The target is a carboxymuconolactone decarboxylase family protein from a Chloroflexota bacterium.

Target sequence: MPGEDRVEQGVRVTHRLWGRTRGEKAQKALETLNPRFREFVNQGFSLYTGSALDPKTRSLCTLAALIVLGHEEEVKLHVYGALNNGATQEEIEELLMQMSVYGGVPVAINAWAVARRVFAKYQRPDDLP

Starting minibinder: DEELTEEEIELLEELVKEYPELVDFYSDFIDDFDGVNLKEIIYNGDISSAKSEEMREALRSLISSVLSFVFSFSR

A model of the two together, with the target as the first chain:
């Protein structure tokens, strides 16, 4: 993005994914762990601001990888983030079905159980940018 | 399924002390979506007093999440 630091772009992506409050908790956690790693991770998140793929599409791509890798707590975070970026429950469930072909049925069922807990209690946060 | 071991309790206490922001971050999502009040046990209770299977699973999930985050960094 012209005129904006890639680290700052990444920070705003985390706010868009999880709300300002939880995005800032993630930022504090990264800073405490290692400030240079915080910068690196935010530069990675800044990719969500590219024009070729919209933020919803990027969230679905991220979620696909996490489903197949079996990172269930990260699946929880990114199902919530995908909903905040405008994905629907139907879109995420089709993604889960699609990923069962590539990651196997057991990993997809586990990820689906996680997603259903998010769907059941999802409320759009009031502090999205 | 089983009570938390002494090692698990000690590890949880250490993670809360050393990585409080990670603990807080992941606890938000566990409390929102997993039907427990993990923060009550961590901040206002005693970890060793976790009685329900759901609470023990949540505490183990918290261990796993924080360690996975930390170890992916330290590989």

Everything said here about structures and binding comes from computational prediction, not from measurement.

## Candidate 1: E21K/L22V/F29H

What does E21K/L22V/F29H do to the binder's second helix? Glu21 rests against the target's Lys28 and Ala29, Leu22 against Ala29, and Phe29 against Trp18, Arg22, Leu77 and Tyr80.

The candidate is predicted to bind much more weakly than the starting design, with no reliable binding position. A positive charge near the target's Lys28 and a polar ring beside its Leu77 could both contribute.

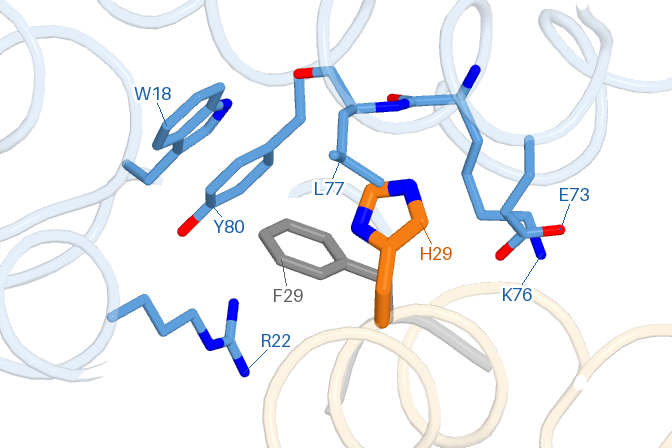
F29H overlaid on the earlier pose near target Trp18, Arg22, Leu77 and Tyr80, with the old side chain gray, the new one orange and target residues blue. Dashes in these pictures mark polar contacts in a single prediction; the description keeps to bonds found in a majority of the models.

## Candidate 2: F29Y/F33H/F73W

Can other rings stand in for phenylalanine, as in F29Y/F33H/F73W? Alongside Phe29, the binder's Phe33 lies against the target's Lys76, Tyr80, Arg117, Val118 and Lys121, while Phe73 meets target Phe37.

These edits are predicted to destabilize the complex severely, leaving its arrangement uncertain. Aromatic character alone seems insufficient, perhaps because the replacements add polar groups or bulk.

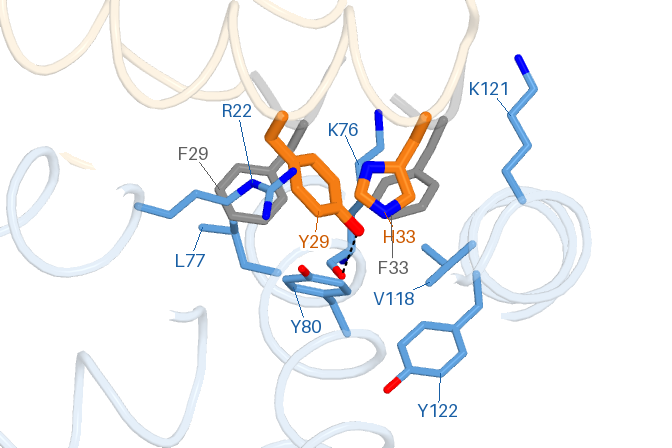
F29Y and F33H with target Arg22, Lys76, Leu77, Tyr80 and Val118.

## Candidate 3: E21Q/F29M/F33I

How about E21Q/F29M/F33I? It neutralizes binder Glu21, beside the target's Lys28, and puts nonaromatic, greasy side chains where Phe29 and Phe33 share the target's Tyr80.

Predicted binding is far weaker, and the model cannot place the binder with confidence. Methionine and isoleucine may be poor substitutes for flat rings here, although the edits cannot be judged separately.

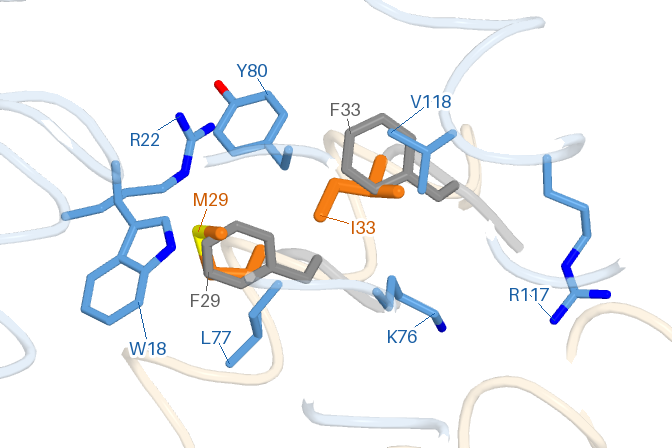
F33I and F29M among target Trp18, Lys76, Leu77, Tyr80 and Val118.

## Candidate 4: I30V/F33T/S61I

What follows from I30V/F33T/S61I? The binder's Ile30 grazes target Glu73 and Lys76, Phe33 covers the patch around Tyr80 and Val118, and Ser61 hydrogen-bonds to Glu73.

A large destabilization of the complex is predicted, with no dependable pose. Threonine probably covers too little of that patch, and isoleucine may crowd the target's Glu73.

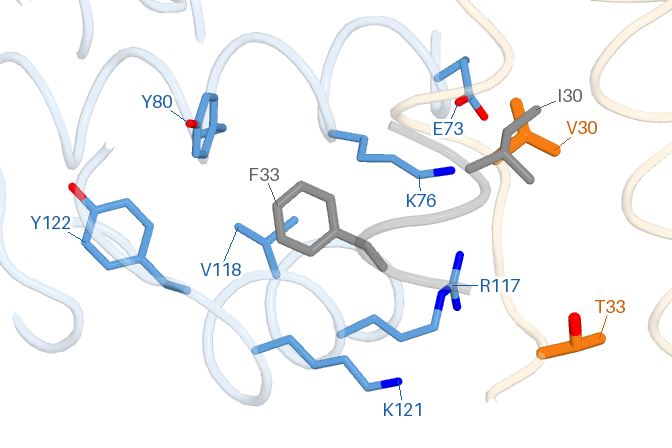
F33T and I30V placed on the earlier pose, near target Glu73, Lys76, Tyr80 and Val118.

## Candidate 5: E21D/S27A/F33D

Does an acid suit the basic surroundings of binder Phe33? E21D/S27A/F33D puts one among the target's Lys76, Arg117 and Lys121, shortens Glu21 beside target Lys28, and changes Ser27, which has no lasting contact.

This candidate is expected to bind far more weakly, and its placement is unresolved. Lysine and arginine have long hydrocarbon stems, which may favor a ring lying along them over a short acid.

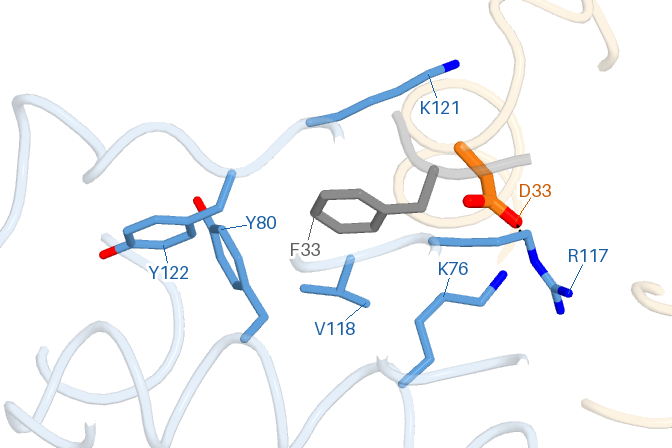
F33D with target Lys76, Tyr80, Arg117, Val118 and Lys121.

## Candidate 6: M55E/S64K/S65G

What happens when M55E/S64K/S65G alters the binder's fourth helix? Met55 and Ser64 make no regular contact with the target, while Ser65 sits against its Glu73.

The trio is predicted to stabilize the complex and becomes the best design so far. The binder's Glu55 and Lys64 still make no lasting contact, and Gly65 only brushes target Glu73 and Glu74. Glycine might relieve crowding, but the contacts do not explain the gain.

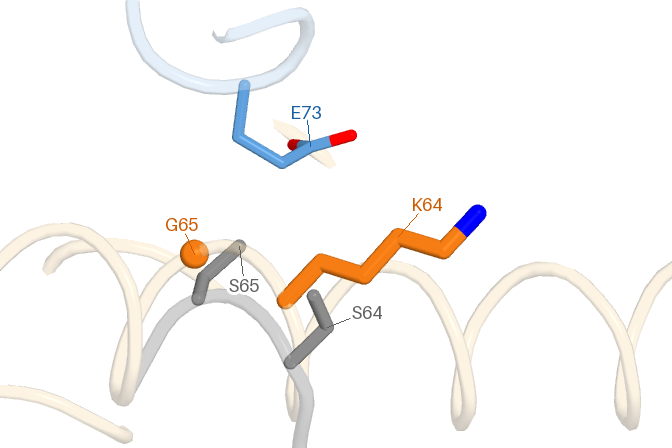
S65G and S64K with target Glu73.

## Candidate 7: E21P/F33D/S48A

How does the updated binder take E21P/F33D/S48A? Its Glu21 now touches target Lys28, Ala29 and Thr32, hydrogen-bonding to the last. Phe33 still covers the Tyr80 patch, and Ser48 is in a loop without steady target contact.

Compared with candidate 6, it is predicted to bind much more weakly, with no convincing pose. F33D, shared with candidate 5, is the likeliest culprit.

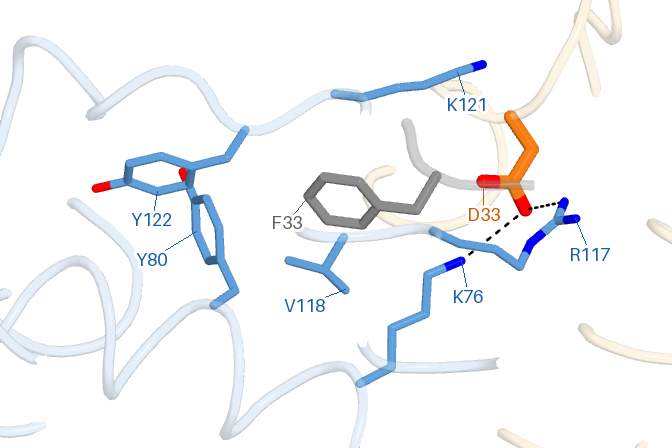
F33D beside target Lys76, Tyr80, Arg117 and Val118.

## Candidate 8: E21P/S27A/F33D

Is E21P/S27A/F33D any different? The binder again gives up Glu21's bond to target Thr32 and Phe33's packing around Tyr80, but the noncontacting serine changed is Ser27.

Here too, the edits are predicted to destabilize the complex greatly, and no clear arrangement emerges. The choice of serine seems to matter little, which points to the shared edits.

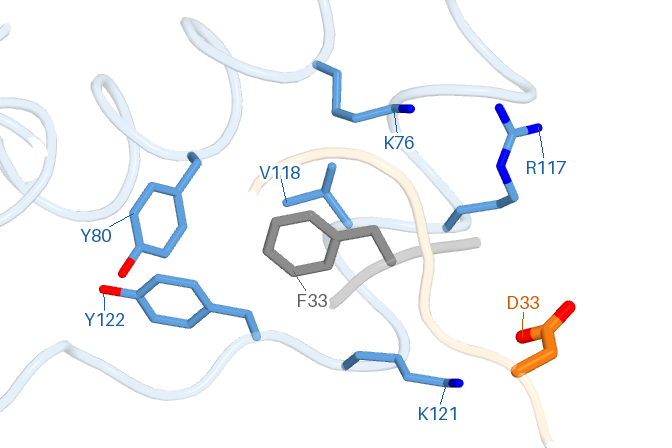
F33D superimposed on the earlier pose, with target Lys76, Tyr80, Arg117 and Val118.

## Candidate 9: Y19V/D24H/D28Q

What does Y19V/D24H/D28Q make of the binder's charge pairs? Asp24 forms a salt bridge with target Lys25, Asp28 bridges to both Arg22 and Lys25, and Tyr19 leans on target Leu33.

Weaker binding is predicted. His24 and Gln28 hydrogen-bond to the target's Lys25, but the salt bridges are gone and Val19 hardly reaches Leu33. Binder Glu21 gains a bridge to target Lys28, and a little packing appears elsewhere. Neutral partners probably suit this basic stretch less well than acids, though the smaller valine may also cost something.

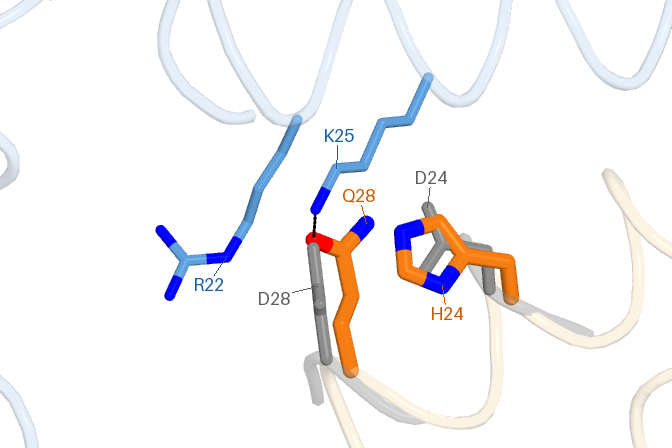
D28Q and D24H with target Arg22 and Lys25.

## Candidate 10: Y19E/F25R/F73Y

Can hydrophobic contacts turn more polar, as in Y19E/F25R/F73Y? Binder Phe25 nestles against the target's Trp18, Lys25, Ala26 and Leu77, while Tyr19 touches Leu33 and Phe73 touches Phe37.

The complex is predicted to be heavily destabilized, with the binder's position in doubt. Arginine is a plausible cause, since it brings positive charge to a greasy site bordered by the target's Lys25.

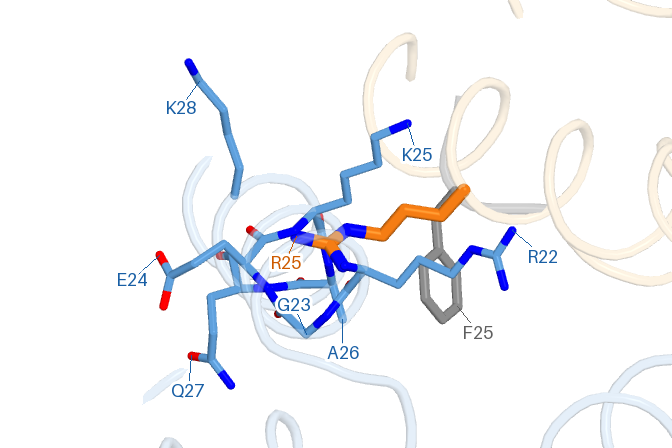
F25R laid over the earlier pose, near target Arg22, Lys25 and Ala26.

## Candidate 11: E21P/L38V/F69A

What comes of E21P/L38V/F69A? Binder Glu21 has its hydrogen bond to target Thr32, Leu38 makes no steady contact, and Phe69 presses on target Leu30 and Leu33.

This one is predicted to bind more tightly and replaces candidate 6 as the best design so far. Pro21 keeps the packing on target Lys28, Ala29 and Thr32 without the hydrogen bond. Val38 remains uninvolved, Ala69 scarcely touches Leu33, and binder Asp28 loses its packing on target Arg22. These contacts offer no clear reason for the gain. Proline's acceptance here does strengthen the case against F33D in candidates 7 and 8.

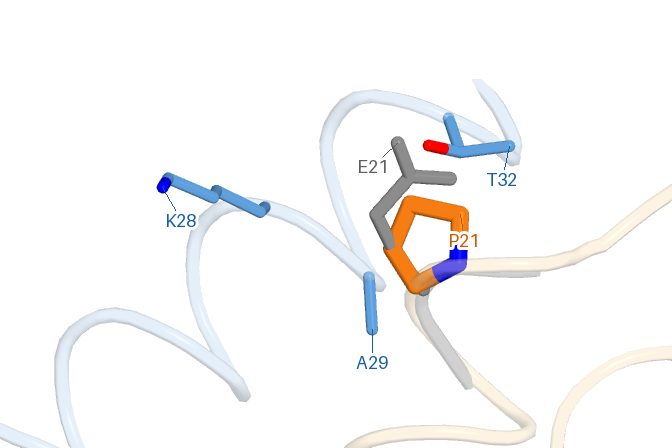
E21P with target Lys28, Ala29 and Thr32.

## Candidate 12: L22V/F29A/F73L

How much do smaller side chains matter in L22V/F29A/F73L? Binder Leu22 contacts target Ala29 and Leu33, Phe29 sits among Trp18, Arg22, Leu77 and Tyr80, and Phe73 meets Leu33, Asn34 and Phe37.

Predicted binding is essentially unchanged, so candidate 11 stays. Val22 and Leu73 retain most of the old contacts, while Ala29 only skims the target. Other contacts shift, including the loss of binder Asp28's salt bridge to target Arg22. The ring at binder position 29 is apparently dispensable in this combination, so its absence alone is unlikely to explain earlier losses.

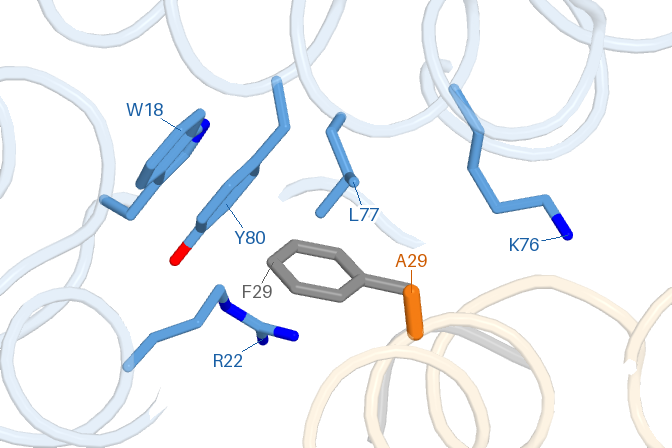
F29A with target Trp18, Arg22, Lys76, Leu77 and Tyr80.

## Candidate 13: E18N/S27A/D34Y

What is the effect of E18N/S27A/D34Y? The binder's Asp34 forms salt bridges with target Lys76 and Arg117, although it also lies near the like-charged Glu73. Glu18 just reaches target Thr32, and Ser27 has no regular partner.

The edits are predicted to destabilize the complex. Tyr34 lies against the target's Arg117, while Asn18 and Ala27 make no steady contact. Some hydrogen bonds appear elsewhere and some packing disappears. The lost salt bridges probably outweigh any relief from repulsion.

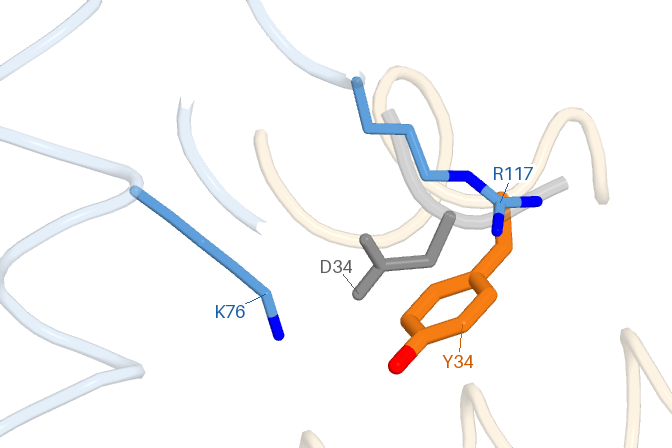
D34Y with target Lys76 and Arg117.

## Candidate 14: F25R/D32N/F73I

How does F25R/D32N/F73I fare? It replaces binder Phe25 against target Trp18 and Leu77, Asp32 in its salt bridge with Arg22, and Phe73 beside Leu33, Asn34 and Phe37.

Much weaker binding is predicted, without a trustworthy pose. As in candidate 10, F25R is a suspect, and removing an acid could worsen the charge mismatch.

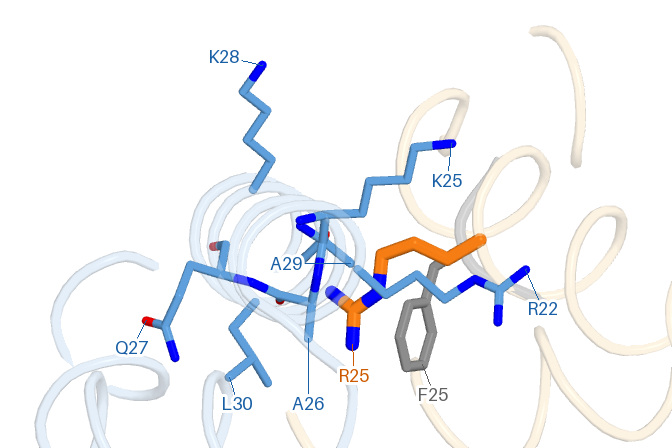
F25R mapped onto the earlier pose, beside target Arg22, Lys25 and Ala26.

## Candidate 15: F29D/S72L/F73M

Could an acid near the target's Arg22 be useful? F29D/S72L/F73M places one where binder Phe29 also touches Trp18, Leu77 and Tyr80, changes the noncontacting Ser72, and swaps Phe73 next to target Phe37.

The candidate is predicted to destabilize the complex sharply, and the model settles on no firm placement. Given that alanine was tolerated at binder position 29, burying a charge may be costlier than leaving space.

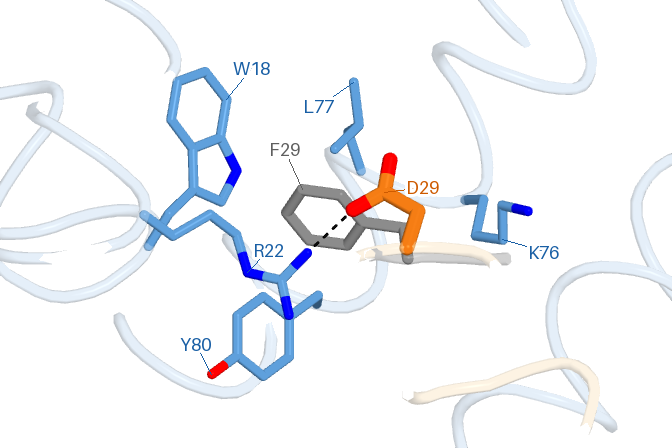
F29D among target Trp18, Arg22, Leu77 and Tyr80.

## Candidate 16: D28L/F29Y/D32N

What if D28L/F29Y/D32N reworks the side facing the target's Arg22? Binder Asp28 and Asp32 both form salt bridges with it, Asp28 also pairs with Lys25, and Phe29 packs between Arg22 and Leu77.

The binder is expected to bind far more weakly, and its pose is uncertain. Losing both acids likely leaves the target's Arg22 without a charge partner, and tyrosine's hydroxyl may fit poorly.

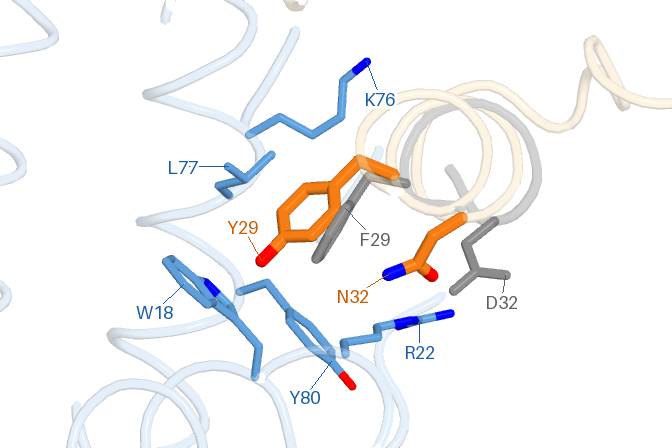
F29Y and D32N set on the earlier pose, near target Trp18, Arg22, Leu77 and Tyr80.

## Candidate 17: Y26N/F29R/F33G

What does Y26N/F29R/F33G do? Binder Tyr26 hydrogen-bonds to target Glu74 and packs against it and Leu77, while Phe29 and Phe33 flank the target's Tyr80.

The prediction is a strongly destabilized complex with no well-defined arrangement. Stripping these rings together probably removes too much packing, and arginine would bring like charge close to the target's Arg22.

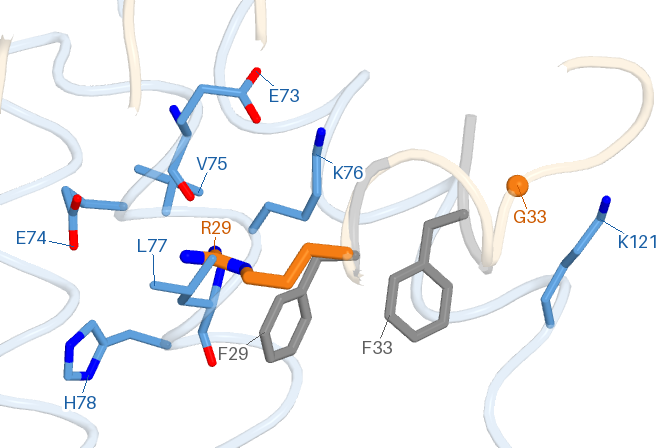
F33G and F29R overlaid on the earlier pose, with target Glu74, Lys76, Leu77 and Lys121.

## Candidate 18: P21L/L22F/S61A

Where does P21L/L22F/S61A lead? Binder Pro21 touches target Lys28, Ala29 and Thr32, Leu22 touches Ala29 and Leu33, and Ser61 hydrogen-bonds to Glu73.

It is predicted to bind more tightly than candidate 11 and is kept. Leu21 holds on to target Lys28 and Ala29, Phe22 extends its reach to Leu30, and Ala61 packs against Glu73. Binder Asp28 also regains its packing on target Arg22. Phe22 may cover surface vacated by F69A, though no single edit can be credited.

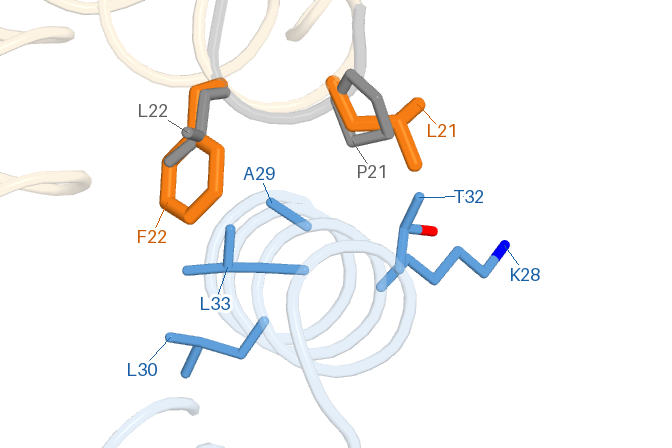
P21L and L22F with target Lys28, Ala29, Leu30, Thr32 and Leu33.

## What the predictions favor

Candidate 18 is the best design overall. It carries E21L/L22F/L38V/M55E/S61A/S64K/S65G/F69A and is predicted, with a confident interface, to bind much more tightly than the start.

Final sequence: DEELTEEEIELLEELVKEYPLFVDFYSDFIDDFDGVNVKEIIYNGDISSAKSEEEREALRALIKGVLSAVFSFSR

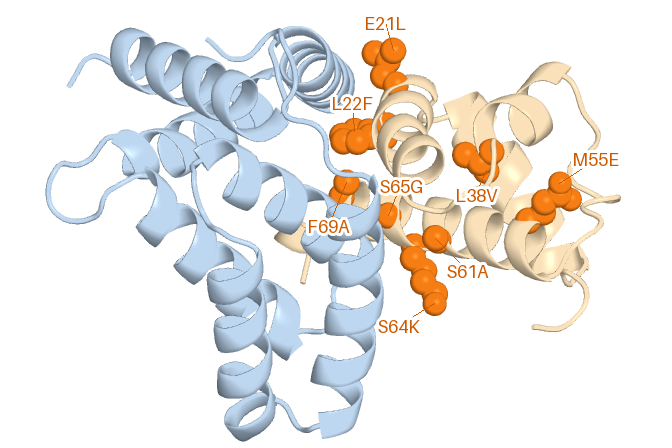
The final complex, with the target pale blue, the binder pale orange and side chains that differ from the start as orange spheres.

The predictions favor a hydrophobic, largely aromatic face on the binder's second helix. Phe25 covers the target's Trp18 and Leu77, Tyr26 bonds to Glu74, and Phe33 lies against Tyr80 and Val118. Phe29 packs between them, although alanine passed there in one combination. Nonpolar residues at binder positions 21, 22 and 73 suit the target's stretch from Lys28 to Phe37, and small ones at 61 and 65 fit near its Glu73.

Around that face, the models favor acids: binder Asp24, Asp28 and Asp32 for the target's Arg22 and Lys25, and Asp34 for Lys76 and Arg117. They disfavor neutralizing these acids, replacing Phe33, or putting charged or polar side chains at binder positions 25 and 29. Since every candidate changed several residues at once, these preferences are inferences from recurring patterns.